Tuning a nanobody against a Roseofilum DUF4189 protein

The surface this nanobody covers on its target, a DUF4189 domain-containing protein from Roseofilum, is one face of a helix and the loops beside it. Leucines and aromatic rings share the patch with glutamines, aspartates and an arginine.

Target sequence: MNNPVKFTIAIASAIAVQGLMPNIALADYGAIAYSRNTGRWGASWQQLYSSLARDTAVRYCDRRDCVVEALIENTCGALARKRNNTQVVATGFSDRRDQAGNRALQACGSDCQLVTTVCSNSDN

Starting nanobody: QVQLQESGGGLVQAGGSLRLSCAASGNTSSIKSMGWYRQAPGKEREFVAAISTFDFTKYADSVKGRFTISRDNAKNTVYLQMNSLKPEDTAVYYCASGSGAYWGQGTQVTVSS

In silico complex, binder last:
């Protein structure tokens, strides 16, 4: 004996979801990848997961020796290098873009230049 | 601002399939990554899958091999193809953008035994 099946489409309002649950802030990820042999670099931002940020930055860096030098979660990060030596780099982090760059240059020392600064929640 | 609208949820038998869609509107040119989270009753919201600009993907271990995330850049839409569904996949599924500040209101997926 087959029971008749009633097809009722219930449109459930999701309004109560926002009012009953605390909003969980999602982390934004960014990364800076760099080739110490060539001085090439790549960057990423606004990624939902750290592996996506890493892989995207490495893809932009586009060299076999590219590695992630900075992983950036809900902040800004910067990379600096010696002007005459691609092998010497330093990082800096801050919630302010300009301060992240200044910290990278300070950590790098004399005769350094900024490679890039990335904030995880915005354009480079 | 970005608005996210989910669709495609519903009731399905175990072993079945559903395809969820998330259409983004507004300032969509700044979106670099989109993804899906889910929340079952009495549980914390958990990550399901995400996709990036170069179509790099990440999946939660519990859905690998069964779920596939993809995107259509022309439509600013991300899809979640859910195959081999299990009762434990029952949850409200939320779409989220890479800014972390935006997600939709959710779509219910119910998997019956």
């Amino acid at each position: 004996m087959n029971n008749p099946v009633k097809f009722t489409i219930a449109i459930a309002s999701a309004i109560a979801v926002q009012g009953l649950m605390p909003n969980i802030a999602l982390a934004d990820y960014g990364a800076i990848a760099y080739s110490r042999n060539t001085g090439r670099w790549g960057a990423s931002w606004q990624q939902l997961y750290s592996s996506l940020a890493r892989d995207t930055a490495v893809r932009y860096c586009d060299r076999r020796d590219c590695v992630v030098e900075a992983l950036i979660e809900n902040t800004c990060g910067a990379l600096a290098r010696k002007r005459n030596n691609t092998q010497v780099v330093a990082t800096g982090f801050s919630d302010r873009r300009d301060q992240a760059g200044n910290r990278a240059l300070q950590a790098c020392g004399s005769d350094c230049q900024l490679v890039t600064t990335v904030c995880s929640n915005s354009d480079n | 601002q970005v608005q996210l609208q989910e669709s495609g949820g519903g009731l399905v038998q175990a072993g079945g399939s559903l395809r969820l869609s998330c259409a983004a509107s507004g300032n969509t040119s700044s979106i670099k990554s989109m993804g899906w989270y889910r929340q079952a009753p009495g549980k914390e919201r958990e990550f399901v899958a995400a996709i990036s600009t170069f179509d790099f993907t990440k999946y939660a271990d519990s859905v690998k091999g069964r779920f596939t995330i993809s995107r259509d850049n022309a439509k600013n839409t991300v899809y979640l193809q859910m195959n081999s569904l299990k009762p434990e996949d029952t949850a409200v599924y939320y779409c989220a953008s890479g800014s972390g500040a935006y997600w939709g209101q959710g779509t219910q997926v119910t998997v019956s035994s």

Each mutant is built on the best design so far, the current lead, and compared with it. All structures and outcomes here are computed predictions, and none is a measurement. Edits are always in the binder, and numbering runs sequentially along each chain instead of following an antibody scheme.

1. Ser97→Asp changes a CDR3 serine that only grazes target Leu26 and Leu48. Does it give the target a stronger partner than the starting design? Prediction: No, a far weaker one. The mutant has no reliable pose. One possible reason is that the new negative charge is unwelcome near target Asp28.

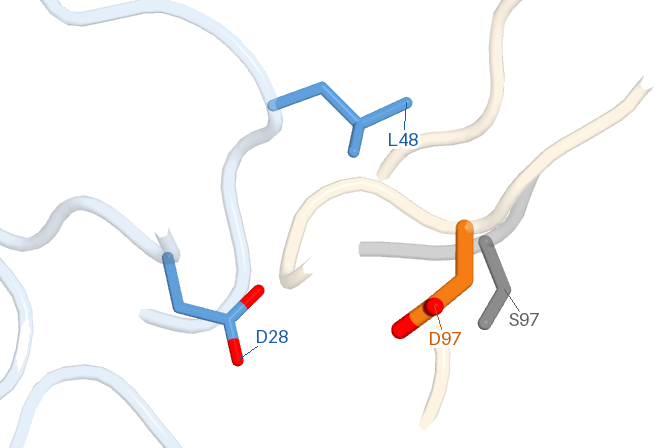
Ser97→Asp overlaid on the earlier pose near target Asp28 and Leu48, with the old side chain gray, the new one orange and target residues blue. Here and below, any dashes link polar atoms that lie close in one sampled model; the text goes by what most predictions agree on, which may be fewer bonds.

2. Met34→Gln in CDR1 comes with Gly100→Asp in CDR3. The methionine brushes target Leu48, and the glycine brushes target Ala25, Leu26 and Asp28. True or false: this mutant and the current lead bind about equally? Prediction: False; the mutant binds far worse. It cannot be placed with confidence. Another acid near target Asp28 may be responsible, but the edits are not tested separately.

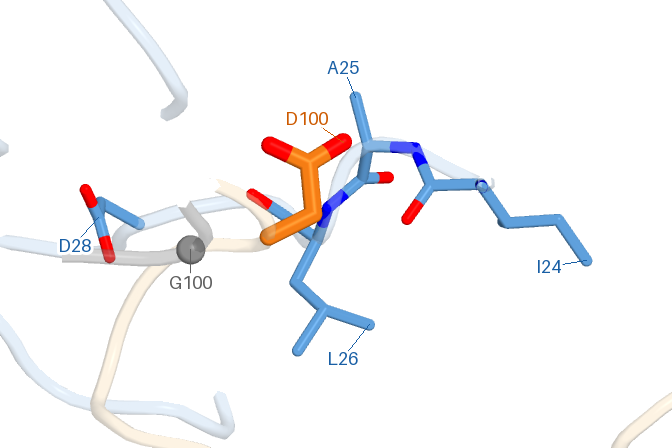
Gly100→Asp overlaid on the earlier pose, with target Ile24, Ala25, Leu26 and Asp28.

3. Ala96→Phe and Ser99→Ala both alter CDR3. Ala96 lightly touches target Leu26 and Leu48, while the backbone of Ser99 hydrogen-bonds to target Asp28. Would the pair make binding worse or better? Prediction: Far worse. No dependable pose emerges. Alanine can still make a backbone bond, so crowding by phenylalanine is a plausible but unproven cause.

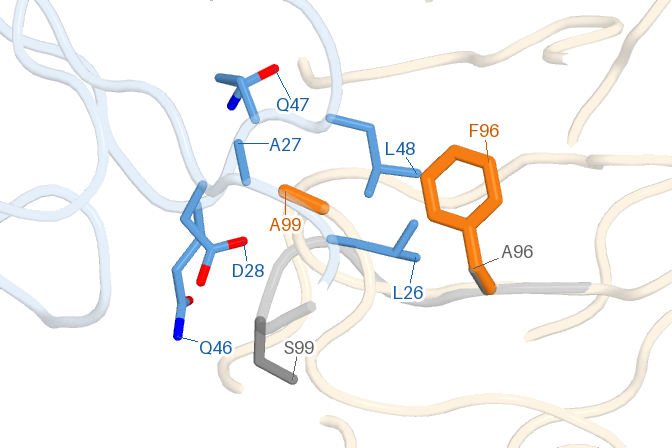
Ala96→Phe and Ser99→Ala overlaid on the earlier pose, with target Leu26, Asp28, Gln46 and Leu48.

4. Phe56→Ala removes a CDR2 ring that rests against Asp55, Thr56 and Arg59 on the target helix. Is the result a stronger partner than the current lead? Prediction: No, a much weaker one. Its placement is uncertain, suggesting that the starting sequence depends on the ring's packing. The starting design remains the lead.

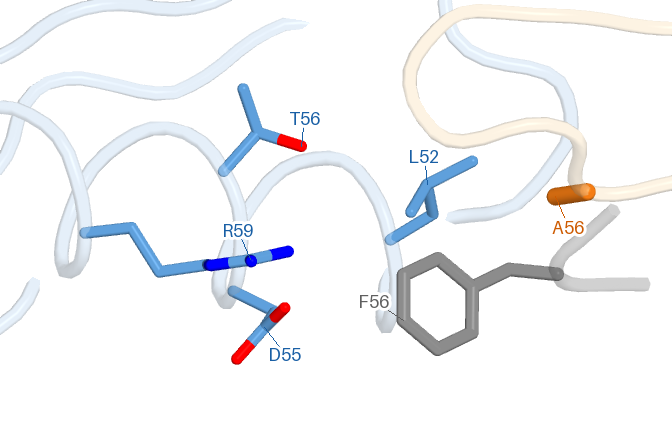
Phe56→Ala beside target Leu52, Asp55, Thr56 and Arg59.

5. Phe56→Ala now comes with Lys58→Glu, removing the same ring and replacing a CDR2 lysine that lies against target Tyr49. True or false: binding stays about equal to the current lead's? Prediction: False; the mutant binds better. Ala56 touches target Asp55, Glu58 keeps the Tyr49 contact and hydrogen-bonds to target Ser51, and framework Arg45 picks up target Ile24. Only Glu58 distinguishes this from the previous mutant, so its new bond may offset the missing ring. Both edits carry forward.

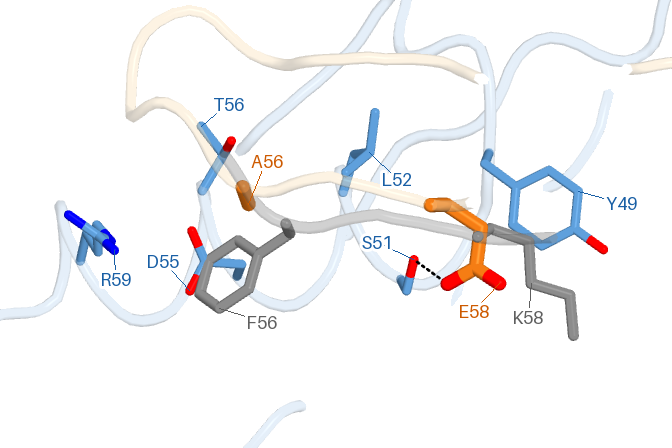
Phe56→Ala and Lys58→Glu with target Tyr49, Ser51, Asp55 and Arg59.

6. Ser99→Gly strips the side chain from a CDR3 residue that, in the current lead, touches target Gln46 and bonds through its backbone to target Asp28. Would binding get worse or better? Prediction: Better. The backbone bond survives, while the Gln46 contact goes. Glycine's flexibility may let the loop make that bond with less strain. Gly99 joins the lead.

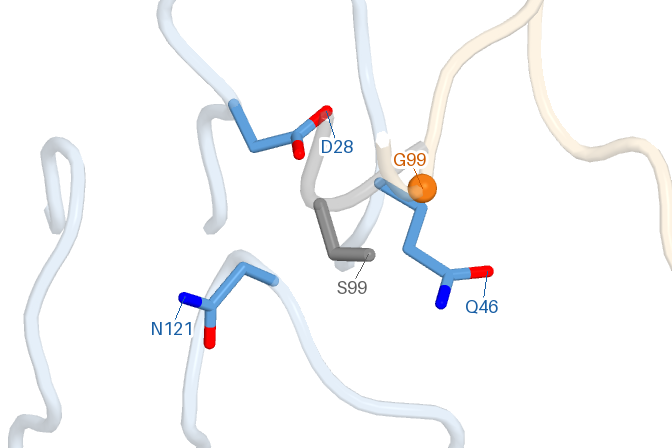
Ser99→Gly near target Asp28, Gln46 and Asn121.

7. Ala101→Met lengthens a CDR3 residue that has no consistent contact with the target. Does the target gain a stronger partner? Prediction: No, an equivalent one. Methionine finds no lasting contact either, so its extra hydrophobic surface probably goes unused. The lead keeps Ala101.

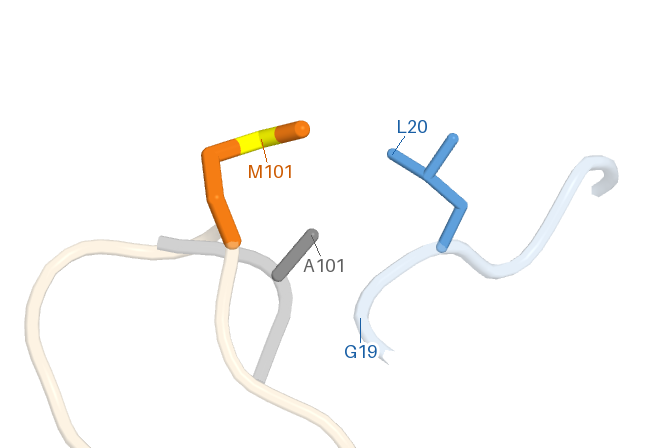
Ala101→Met with target Gly19 and Leu20.

8. Glu58→Tyr replaces the residue that meets target Tyr49 and Ser51, and Gly99→Ser restores serine where the backbone bonds to target Asp28. True or false: this mutant binds about as well as the current lead? Prediction: False; it binds far worse. No trustworthy pose is found. Giving up both the glutamate's hydrogen bond and the glycine's flexibility may weaken two separate parts of the interface.

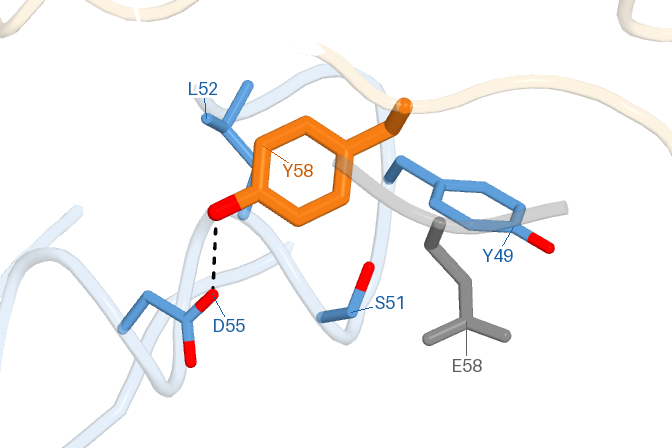
Glu58→Tyr beside target Tyr49, Ser51, Leu52 and Asp55.

9. Ser30→Asn changes a CDR1 residue that skims target Gln46, while Gly99→Leu adds bulk at the backbone bond to target Asp28. Would these edits weaken binding or strengthen it? Prediction: Weaken it. Asn30 still only skims Gln46, but Leu99 loses the bond and just grazes target Ala27 and Asp28. That points toward leucine displacing the loop, although neither edit is isolated.

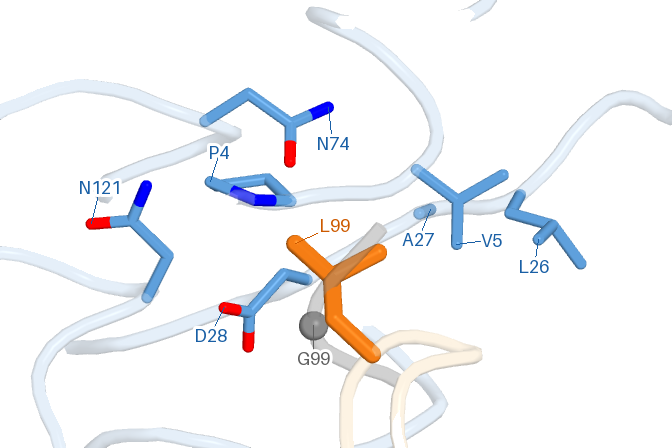
Gly99→Leu with target Leu26, Ala27, Asp28 and Asn121.

10. Phe54→Pro and Glu58→Met both change CDR2. Phe54 lies across target Thr56, Arg59 and Tyr60, and Glu58 engages target Tyr49 and Ser51. Is this mutant a stronger partner? Prediction: No, a far weaker one. It has no convincing pose. Proline removes a broad ring and constrains the backbone, while methionine is a poor hydrogen-bond acceptor, so either could contribute.

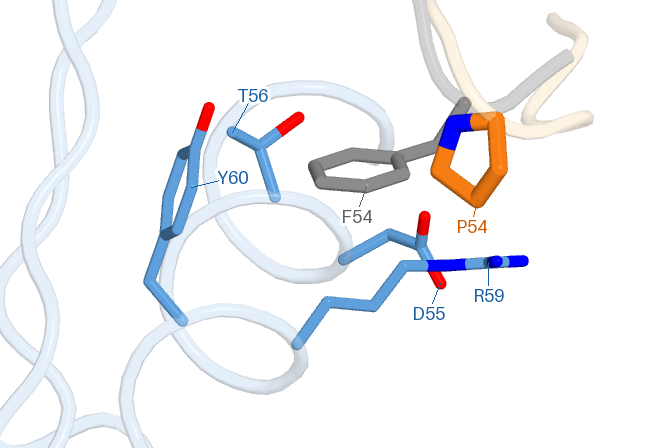
Phe54→Pro overlaid on the earlier pose, with target Asp55, Thr56, Arg59 and Tyr60.

11. Ser33→Arg in CDR1 is paired with Thr57→Tyr in CDR2. Ser33 nestles against target Gln47 and hydrogen-bonds to the backbone of target Leu48, while Thr57 hardly reaches target Leu52. True or false: binding is about unchanged? Prediction: False; it is far worse. The binder's position becomes uncertain. Arginine may not fit where serine's short hydroxyl does, though the tyrosine could also interfere.

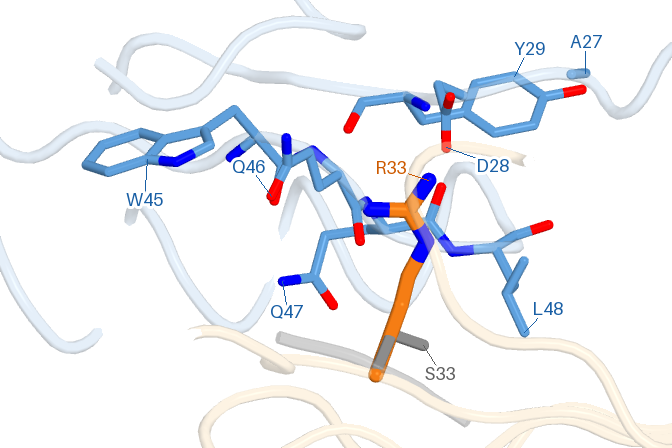
Ser33→Arg overlaid on the earlier pose, with target Asp28, Trp45, Gln47 and Leu48.

12. Ser97→Lys puts a positive charge where the CDR3 serine grazes target Leu26 and Leu48. Would that make binding worse or better? Prediction: Better. Lys97 merely brushes Leu48, so direct contacts do not explain the gain. A longer-range attraction to target Asp28 would fit both this result and aspartate's poor showing here, but no salt bridge appears. Lys97 carries forward.

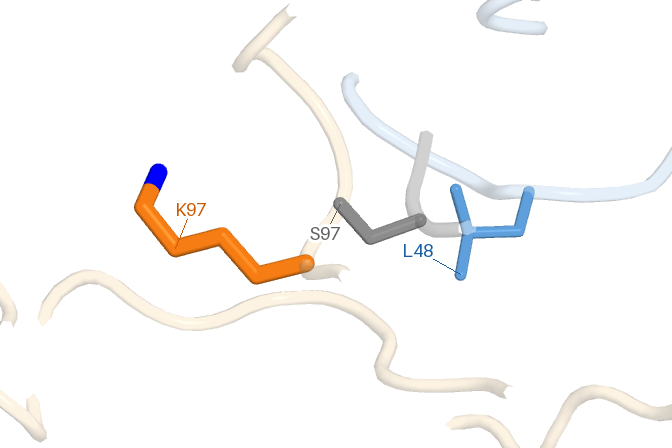
Ser97→Lys beside target Leu48.

13. Ser30→Ala trims the residue skimming target Gln46, and Ser52→Asp changes a CDR2 serine tucked against target Leu52. Does the target get a stronger partner than the current lead? Prediction: No, a much weaker one. Ala30 still skims Gln46. Asp52 keeps the leucine contact and hydrogen-bonds to target Thr56, but sits close to the like charge of target Asp55. Binder Ala56 loses its contact with Asp55, while Glu58 gains one with Leu52. Repulsion and extra bulk at binder position 52 are likely causes.

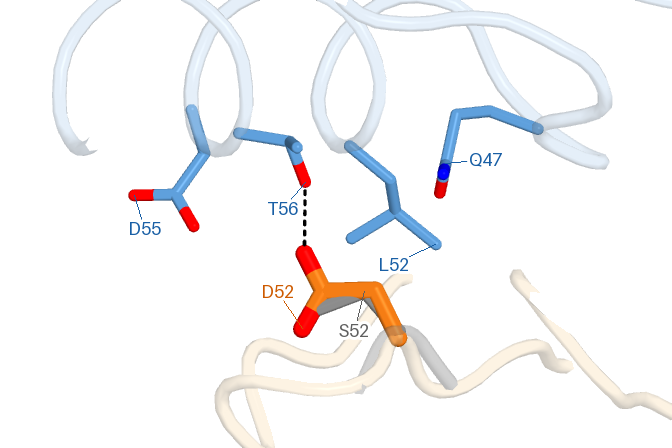
Ser52→Asp among target Gln47, Leu52, Asp55 and Thr56.

14. Lys32→Trp replaces a CDR1 lysine that lies along target Trp45 and Gln46 and bonds through its backbone to target Gln47. True or false: mutant and lead bind about equally? Prediction: False; the mutant binds worse. Tryptophan keeps all those contacts, leaving the drop unexplained. Lysine's charge or flexibility may matter.

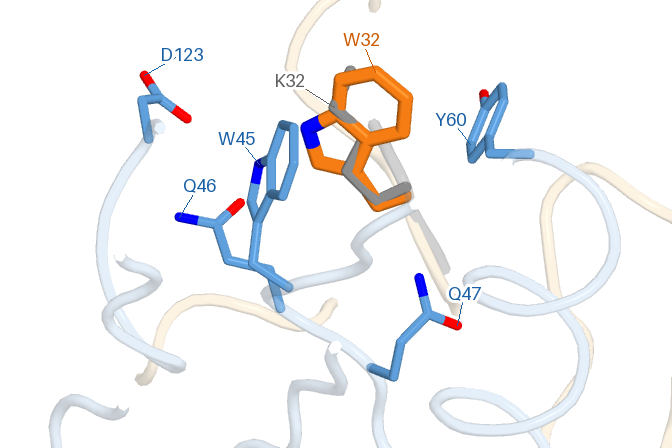
Lys32→Trp with target Trp45, Gln46, Gln47, Tyr60 and Asp123.

15. Ala101→Asp adds an acid at the CDR3 position that lacks any regular target contact. Would binding be worse or better? Prediction: Neither. Like methionine, aspartate makes no stable contact, which suggests this side chain lies outside the working interface. The lead is unchanged.

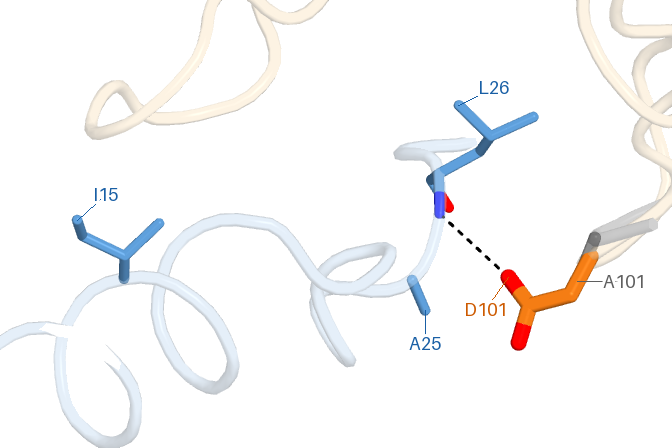
Ala101→Asp with target Ile15, Ala25 and Leu26.

16. Ser52→Glu and Thr57→Val alter two CDR2 neighbors of target Leu52, the first pressed against it and the second just in reach. Do they make a stronger partner? Prediction: No, a far weaker one. Both contacts persist, and Glu52 hydrogen-bonds to target Thr56, but the pose shifts. Binder Glu58 now meets Leu52, and Lys32 loses its backbone bond to target Gln47. The longer side chain at position 52 may push the binder out of place.

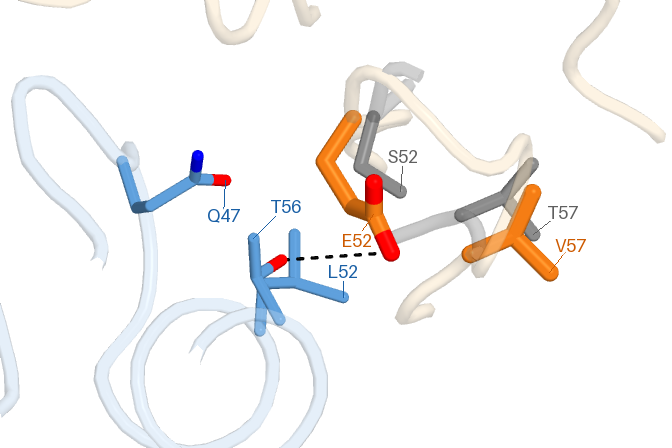
Ser52→Glu and Thr57→Val near target Gln47, Leu52 and Thr56.

17. Ser52→Ile, on its own, swaps the serine against target Leu52 for a branched hydrophobic residue. True or false: binding roughly matches the current lead's? Prediction: False; it is far worse. No reliable pose remains. Isoleucine is uncharged, so limited room or a need for serine's hydroxyl best fits all three replacements here.

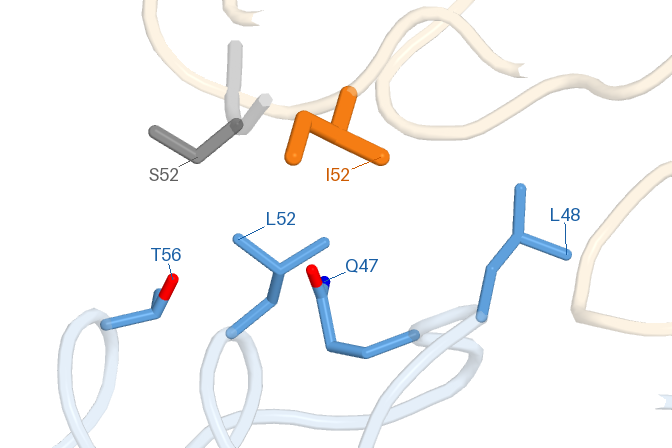
Ser52→Ile with target Gln47, Leu48, Leu52 and Thr56.

18. Glu58→Tyr, this time alone, replaces the glutamate that leans on target Tyr49 and hydrogen-bonds to target Ser51. Would it make binding worse or better? Prediction: Worse. Tyr58 rests against Tyr49 and hydrogen-bonds to it, but the Ser51 bond is gone. A carboxylate seems to suit this spot at the start of the helix better than a ring does.

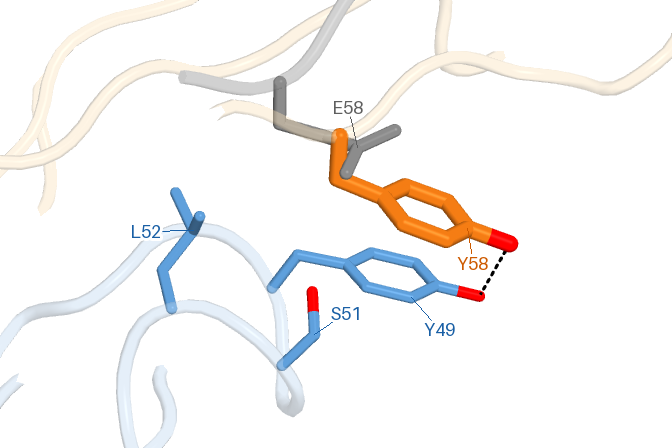
Glu58→Tyr beside target Tyr49, Ser51 and Leu52.

The best design overall is mutant 12, which carries Phe56→Ala, Lys58→Glu, Ser97→Lys and Ser99→Gly. It is predicted to bind far better than the start, with a confidently modelled interface.

Final sequence: QVQLQESGGGLVQAGGSLRLSCAASGNTSSIKSMGWYRQAPGKEREFVAAISTFDATEYADSVKGRFTISRDNAKNTVYLQMNSLKPEDTAVYYCAKGGGAYWGQGTQVTVSS

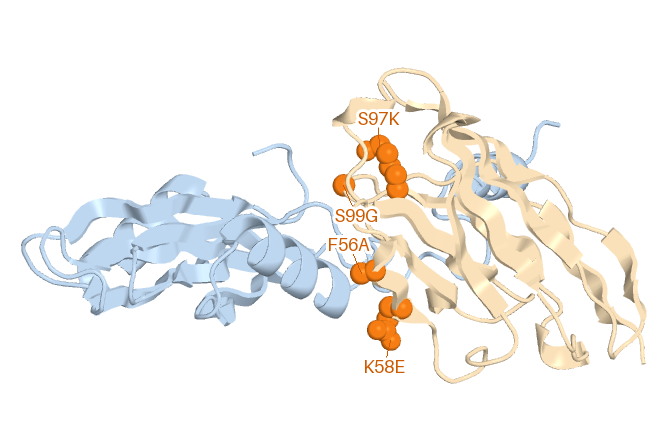
The final complex, with the target pale blue, the binder pale orange and side chains that differ from the start as orange spheres.

What does this target want from a binder? Along its helix, the predictions favor a small serine at binder position 52 against target Leu52, and a glutamate at 58 reaching target Tyr49 and Ser51. Binder Phe54 covers target Thr56, Arg59 and Tyr60 and looks worth keeping, though it is never changed alone. Alanine at binder position 56 is favored only in the company of Glu58.

On the target's loops, the predictions favor lysine at binder positions 32 and 97, and glycine at 99 with its backbone bonded to target Asp28. Binder Ser33 supplies a hydrogen bond to the backbone of target Leu48, which Ala50 also touches. The unedited framework adds aromatic packing, with Tyr37 and Trp103 on target Leu26 and Phe47 on target Tyr49.

The same predictions argue against enlarging binder position 52, placing an acid at 97, or putting large aromatic rings at 32 or 58. Paired edits also cast suspicion on bulk at 33, 96 and 99 and an acid at 100, while position 101 appears to matter little.